Designing a minibinder against a bacterial DNA polymerase beta subunit

The target is a bacterial protein described as a DNA polymerase beta subunit, possibly a single domain of it. Its site comprises a helix with a hydrophobic face and an acidic end, the loop leading into that helix, and a neighbouring strand and turn. The binder is an 82-residue helical minibinder. All structures and binding effects described here are computed, not measured.

Target sequence: MGTYKEVAIEMTTLSTNTISTASPLDIQRIVEICRHYGVAMVGLFGSQARGTANAQSDIDLLVRFAAPTSLLKAIALEQELETALGRHVDLLTEAALNPYLRANIISDLRVLYEAI

Starting binder sequence: NKIYYIFRQLMGEFIEEDKKVLDAIFKWVLKDGSGKMPKETVKLISDKLAKKGKKLFDPKNPEELVELVKEWFLKRLKKLAQ

This is the structural model for those sequences.
Amino acid sequence: MGTYKEVAIEMTTLSTNTISTASPLDIQRIVEICRHYGVAMVGLFGSQARGTANAQSDIDLLVRFAAPTSLLKAIALEQELETALGRHVDLLTEAALNPYLRANIISDLRVLYEAI
Amino acid sequence: NKIYYIFRQLMGEFIEEDKKVLDAIFKWVLKDGSGKMPKETVKLISDKLAKKGKKLFDPKNPEELVELVKEWFLKRLKKLAQ
Repeated sequence: MGTYKEVAIEMTTLSTNTISTASPLDIQRIVEICRHYGVAMVGLFGSQARGTANAQSDIDLLVRFAAPTSLLKAIALEQELETALGRHVDLLTEAALNPYLRANIISDLRVLYEAI
Repeated sequence: NKIYYIFRQLMGEFIEEDKKVLDAIFKWVLKDGSGKMPKETVKLISDKLAKKGKKLFDPKNPEELVELVKEWFLKRLKKLAQ
């Protein structure tokens, strides 16, 4: 049984409506979790953003932290998103992108949340 | 060459104390990334992560944290190398 310690997120009990009717993704949950971790911007890219995703597609997220973050905190964020969404999440940061990859990602980017 | 560039980019995102962890994993990848990580390297990484790791994950043993970070690092290298 290779399960990591369960992370209980009480914030999930506050999501009481289905504002997103046809979307396979719970955008509000993504934003809530990311804000709890101090994310200043989170955007969707890749197949999810292009509308070509299927049930087996990863969820590609680009984040910007307001300040350098801890390694374990970044890993915890990715795992919490995976648990909440029931899908594999690839979490990339703006700082990790080379200019070429950055241009490609930015062209597809659907910003879900950005502080000021 | 390309792998060194990717590593330098990852280093810029994290706090200074975590950079020692990333450096240790990267050195292991460069020498023998398909083999078993040396016990000395595992201990160094687990010691560095112990306080935060206990708080965030409550691991069963120190090796669990090392494996978690190793798997995350390898996944990131693969993704960014594409």

At the outset, the binder's F14, L22, F57 and W72 gather around target L71, L72 and I75, while basic residues on its fourth helix face target D60, E78, E82 and D90. Edits always refer to the binder, and each mutant is made from, and compared with, the best design so far.

The first mutant, K52E with R76K, gives a predicted gain. On helix 3, the old lysine only rests against target S70, whereas glutamate hydrogen bonds to it and touches target L72. On helix 4, K76 preserves the arginine's salt bridge to target E78 and hydrogen bond to the target L91 backbone. The new bond to serine is a plausible cause, though the edits are not separated. Both are carried forward.

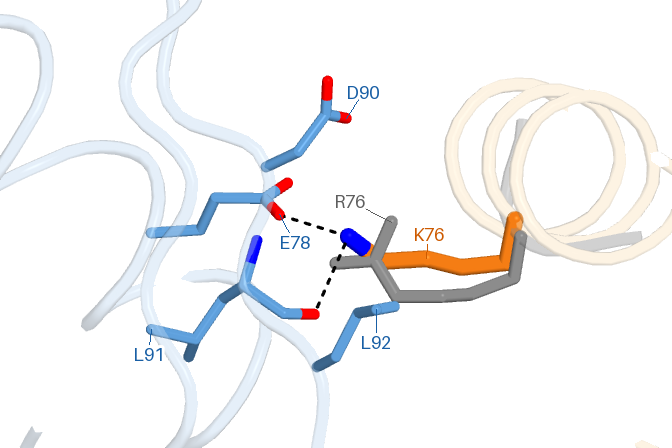
R76K beside target E78, D90 and L91, with the old side chain gray, the new one orange and target residues blue. These views use one predicted model apiece and draw its polar contacts as dashes; only those that persist from model to model count as bonds in the text.

Y5F with L49I leaves predicted binding about the same. Without its hydroxyl, the ring on helix 1 only grazes target N98, while isoleucine on helix 3 covers target L72 as leucine does. Both positions seem to tolerate a close substitute, but neither edit is kept.

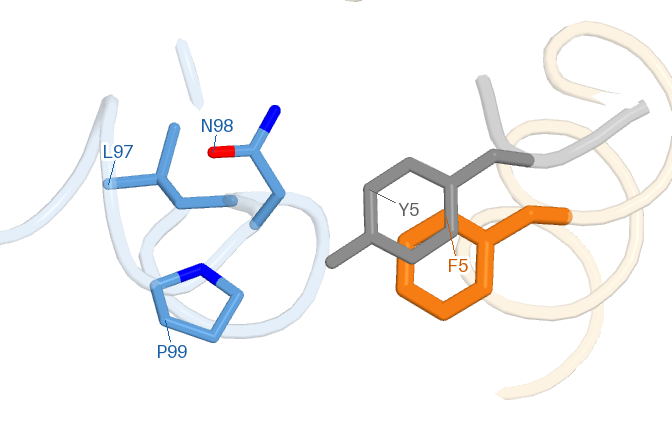
Y5F near target L97, N98 and P99.

Combining F14H and K76E is predicted to weaken binding greatly. In the binder's first loop, F14 lies across target T69, S70, L71 and A74; the more polar histidine bonds to the T69 backbone but keeps only the packing on L71. E76 gives up the bond to target L91 and replaces attraction to target E78 with like charge. Lost packing and repulsion probably both contribute.

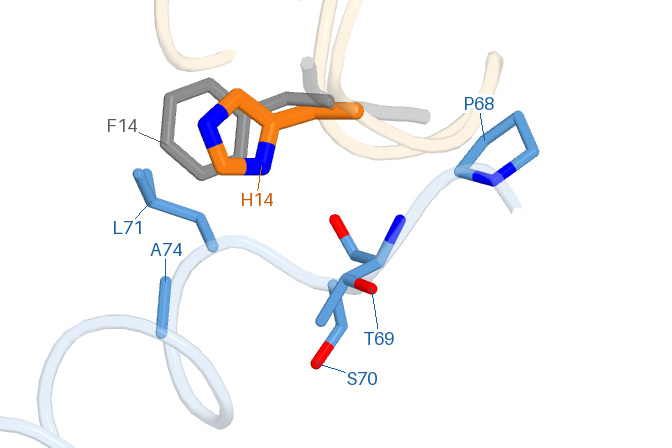
F14H with target T69, S70, L71 and A74.

A predicted loss follows Q9I with E52D. Q9 on helix 1 packs against target A96 and bonds to the target L97 backbone, but isoleucine cannot form that bond and makes only glancing contact. D52 retains the glutamate's partners. Binder E13 and I15 also lose their backbone bonds to target T69, suggesting that the adjoining loop is less well seated.

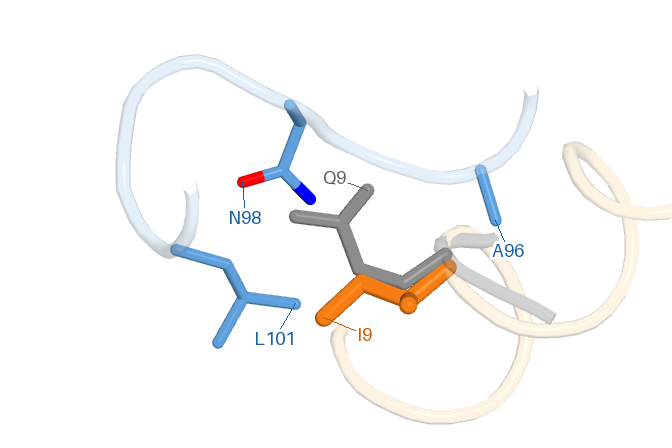
Q9I near target A96, N98 and L101, with the old binder overlaid on the new pose.

V21A and L68P together bring a large predicted loss. Shortening V21 on helix 2 removes only a marginal contact with target L71. Proline at 68 abandons leucine's packing on target I75 and, lacking a backbone NH, may distort helix 4. That makes it the likelier cause, although it is not tested alone.

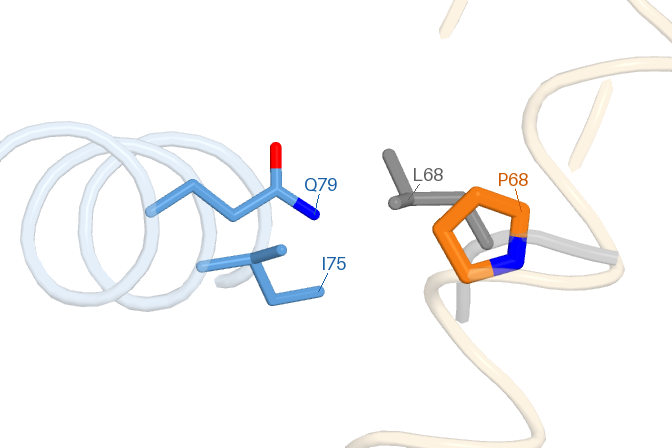
L68P beside target I75 and Q79.

With G12M and L56W, predicted binding is essentially unchanged. Methionine on helix 1 is as remote from target A95 as glycine. Tryptophan on helix 3 keeps the contacts with target L72 and K73 and reaches target Y37 and A76, yet the wider coverage brings no evident benefit. The pair is set aside.

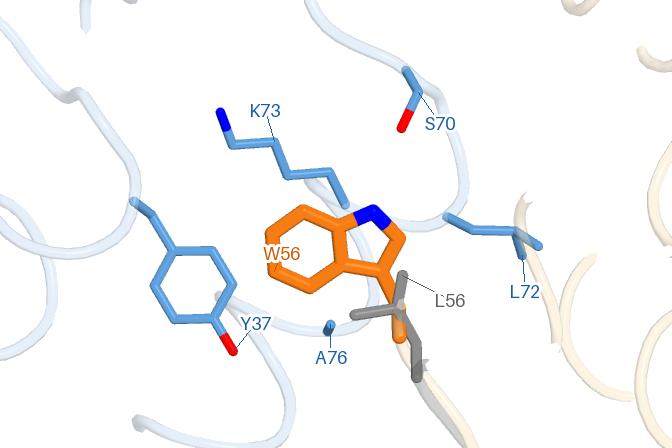
L56W among target Y37, L72, K73 and A76.

The mutant carrying L56V and W72F is predicted to weaken binding. Valine still meets target L72 and K73. On helix 4, however, the smaller ring at 72 leaves target L71 and lies against A74, I75 and E78, and binder D18 also loses its packing on L71. Poorer enclosure of that leucine is a reasonable explanation.

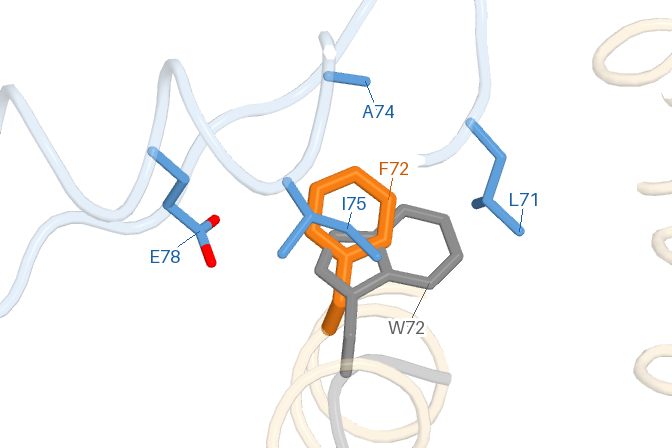
W72F with target L71, A74, I75 and E78.

Pairing L56W with K75I makes no appreciable predicted difference. Tryptophan again spreads to target Y37 and A76. Isoleucine on helix 4 forfeits the lysine's salt bridges to target E78 and E82 and its bond to the target V89 backbone. Those links appear dispensable, unless the tryptophan compensates for them. Neither edit is retained.

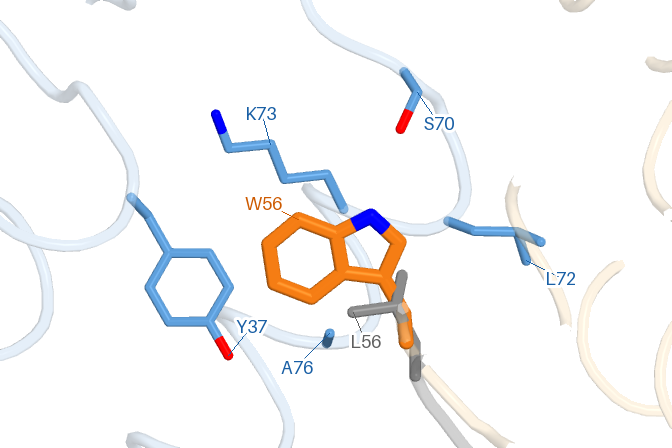
L56W, in the mutant with K75I, near target Y37, L72, K73 and A76.

G12K with K79R is predicted to strengthen binding. K12 makes no persistent target contact, though replacing glycine may steady helix 1. On helix 4, arginine keeps the packing on target D90 and L92 and the salt bridge to D90, but drops the bridge to target D60. The contacts do not readily explain the result. Both edits join the best design so far.

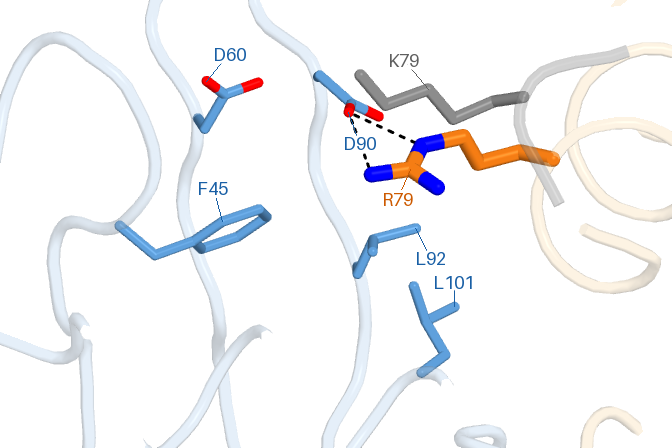
K79R near target D60, D90 and L92.

The triple mutant E13S, I25L and L68I yields a predicted gain. At the end of helix 1, serine keeps the glutamate's hydrogen bond to target T93 and backbone pairing with target T69, while releasing target A95. Residue 25 on helix 2 stays off the interface, and I68 touches target I75 more lightly than leucine. Binder K75 adds a bond to the target V89 backbone, and K76 a salt bridge to target D90. A compact serine may let the surfaces settle together, but no edit is isolated, and all three are carried forward.

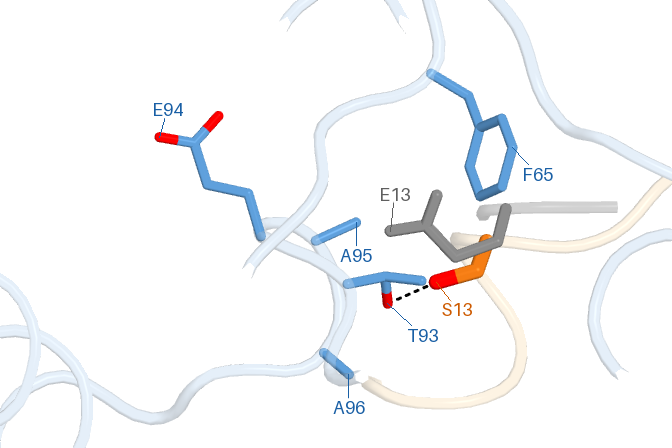
E13S beside target T93, A95 and A96.

Y5F with I68Y produces a predicted loss. F5 again draws back from target N98, while Y68 packs more fully on target I75 and Q79. Since Y5F was tolerated in an earlier pairing, suspicion falls on the bulky tyrosine, although its contacts reveal no defect.

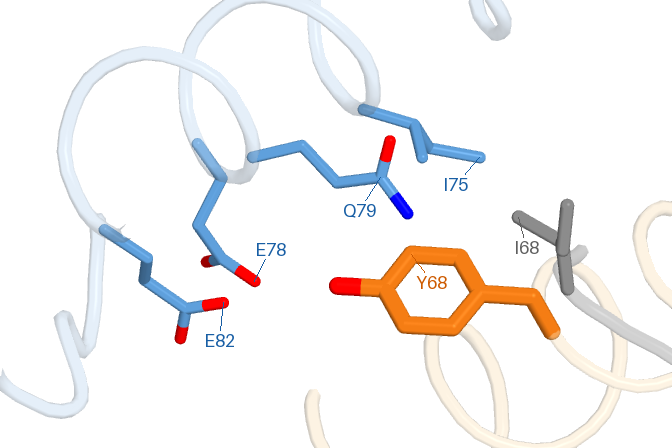
I68Y near target I75 and Q79.

Introducing D18E and K75R is predicted to weaken binding. On helix 2, glutamate keeps the aspartate's bond to the target L71 backbone and adds contact with target S70. R75 still pairs with target E78 but loses the bond to target V89. As K75I shed that bond without apparent cost, the longer, more flexible acid at 18 may be the poorer fit.

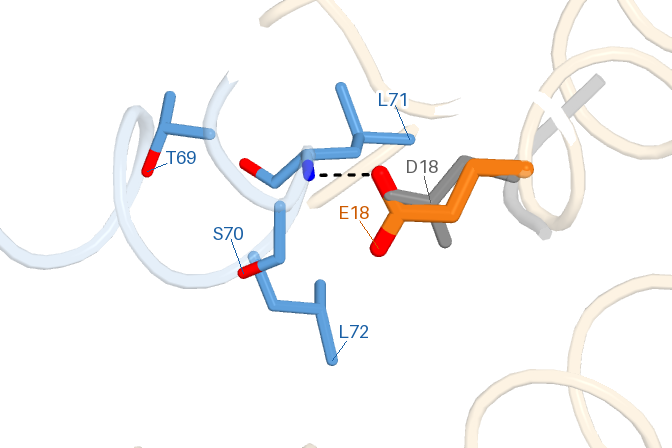
D18E beside target S70, L71 and L72.

For K12N, S13A and L80F together, the result is a predicted loss. Residue 12 remains peripheral, and residue 80 on helix 4 shifts from target A96 to L101. Alanine at 13 has no hydroxyl to offer target T93 and also loses the backbone pairing with target T69, resting on A95 and A96 instead. Losing these polar anchors could account for the decline.

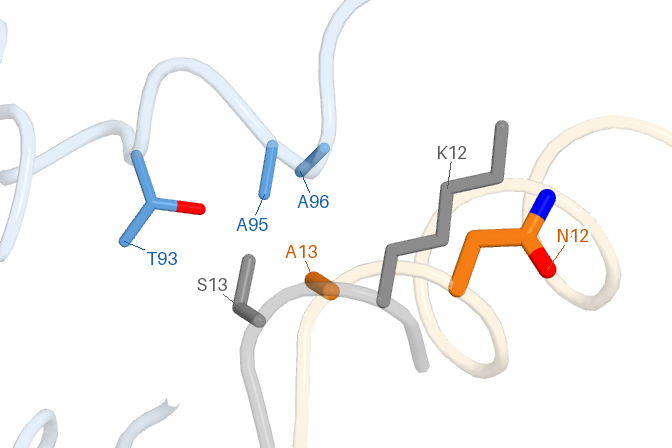
S13A and K12N near target T93, A95 and A96.

K12A, S13E and E52R are jointly predicted to weaken binding. A12 only brushes target P68. The restored E13 pairs with the target T69 backbone but this time makes no hydrogen bond to target T93. R52 pulls away from target S70 and L72, consistent with a preference for an acid there, though the edits cannot be disentangled.

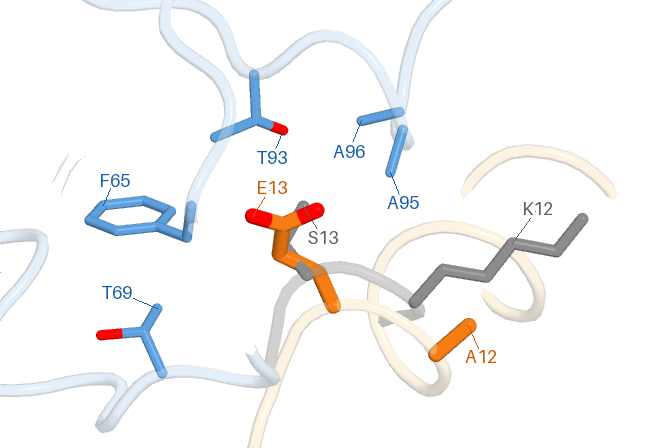
S13E and K12A near target T69, T93 and A95.

A large predicted loss accompanies L10Y with E52T. On helix 1, leucine scarcely reaches target A96, whereas tyrosine packs on target T93 and A96 and bonds to the L91 backbone. T52 retains target L72 but not the bond to S70, and binder F14 and V69 lose contacts too. The added ring may wedge the interface out of register, compounding the missing bond.

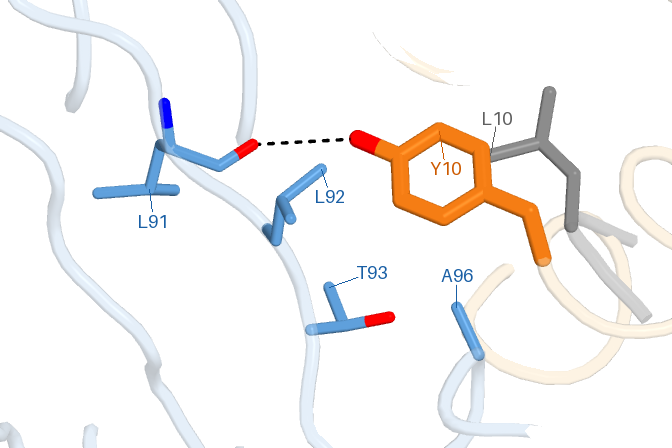
L10Y among target L91, T93 and A96.

L22V with W72F is predicted to weaken binding severely. L22 on helix 2 and W72 both pack on target L71 in the best design so far. With both shortened, no reliable bound arrangement emerges, so new contacts cannot be assigned. The binder may no longer enclose that leucine adequately.

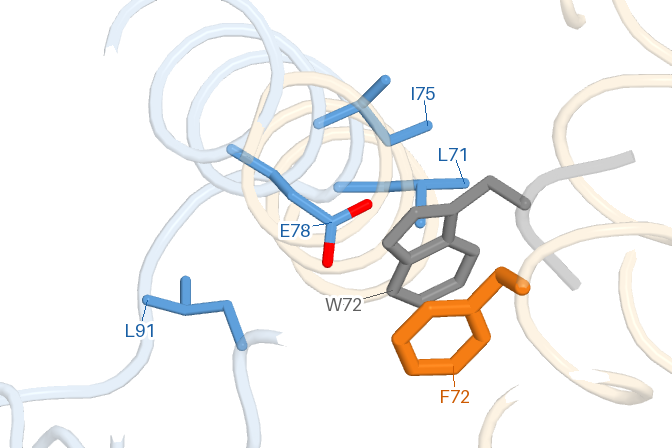
W72F near target L71, I75 and E78, with the mutant overlaid on the earlier design's pose.

The combination of E52W and K76N gives a large predicted loss. Here too the binder's placement is too uncertain to interpret. Tryptophan removes the acid that bonds to target S70, and short, neutral asparagine cannot replace the lysine's salt bridges to target E78 and D90. Either change could be responsible.

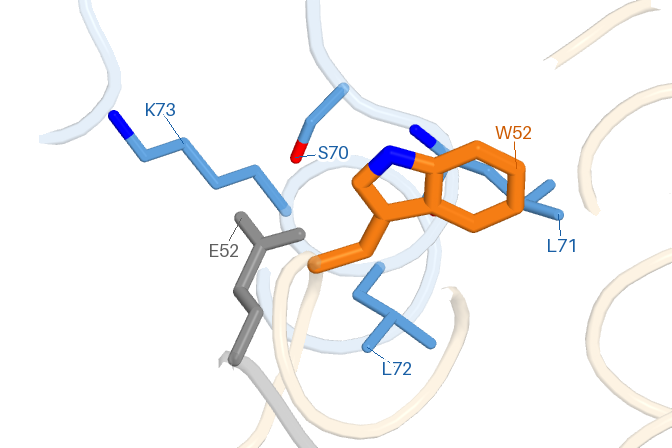
E52W near target S70, L72 and K73, with the mutant overlaid on the earlier design's pose.

F14Y, F57L and R79Y amount to a predicted loss. Y14 loses contact with target S70, and L57 on helix 3 keeps target I75 and A76 but no longer covers L72. Y79 adds packing on target F45 at the expense of the salt bridge to target D90, which binder K76 also loses. Reduced packing and charge pairing may share the blame.

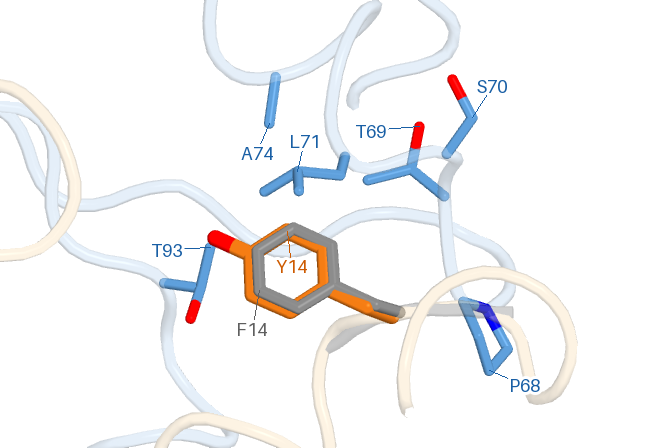
F14Y with target T69, S70, L71 and A74.

The best design overall carries G12K, E13S, I25L, K52E, L68I, R76K and K79R. It shows a large predicted gain over the start, and its interface is modelled with confidence.

Final binder sequence: NKIYYIFRQLMKSFIEEDKKVLDALFKWVLKDGSGKMPKETVKLISDKLAKEGKKLFDPKNPEELVEIVKEWFLKKLKRLAQ

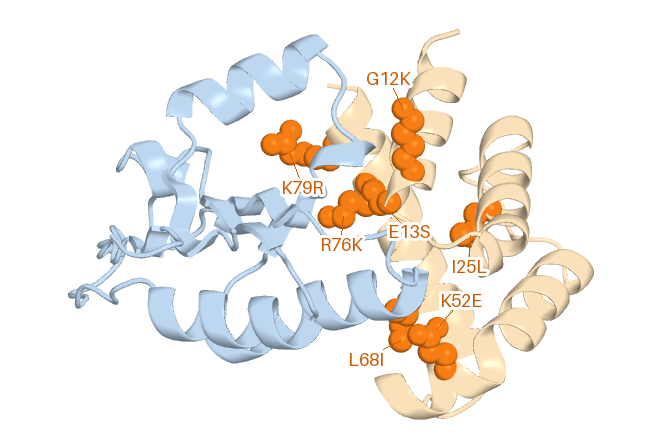
The final complex, with the target pale blue, the binder pale orange and side chains that differ from the start as orange spheres.

Although the edits were tested in groups, the predictions favor a well-filled hydrophobic centre around target L71, L72 and I75, supplied by binder F14, L22, F57 and W72. Around it they favor short polar anchors: S13 bonding to target T93, D18 to the target L71 backbone, and the backbone at 13 and 15 pairing with target T69. They also favor glutamate at binder 52 beside target S70, glutamine at 9, and basic side chains at 76 and 79 facing target E78 and D90. Binder positions 5, 49, 56 and 75 appear more forgiving. The predictions argue against shrinking the central side chains, placing an acidic or neutral residue at 76, putting proline in helix 4, and adding bulky rings at 10, 52 or 68, even where a ring makes extra contacts.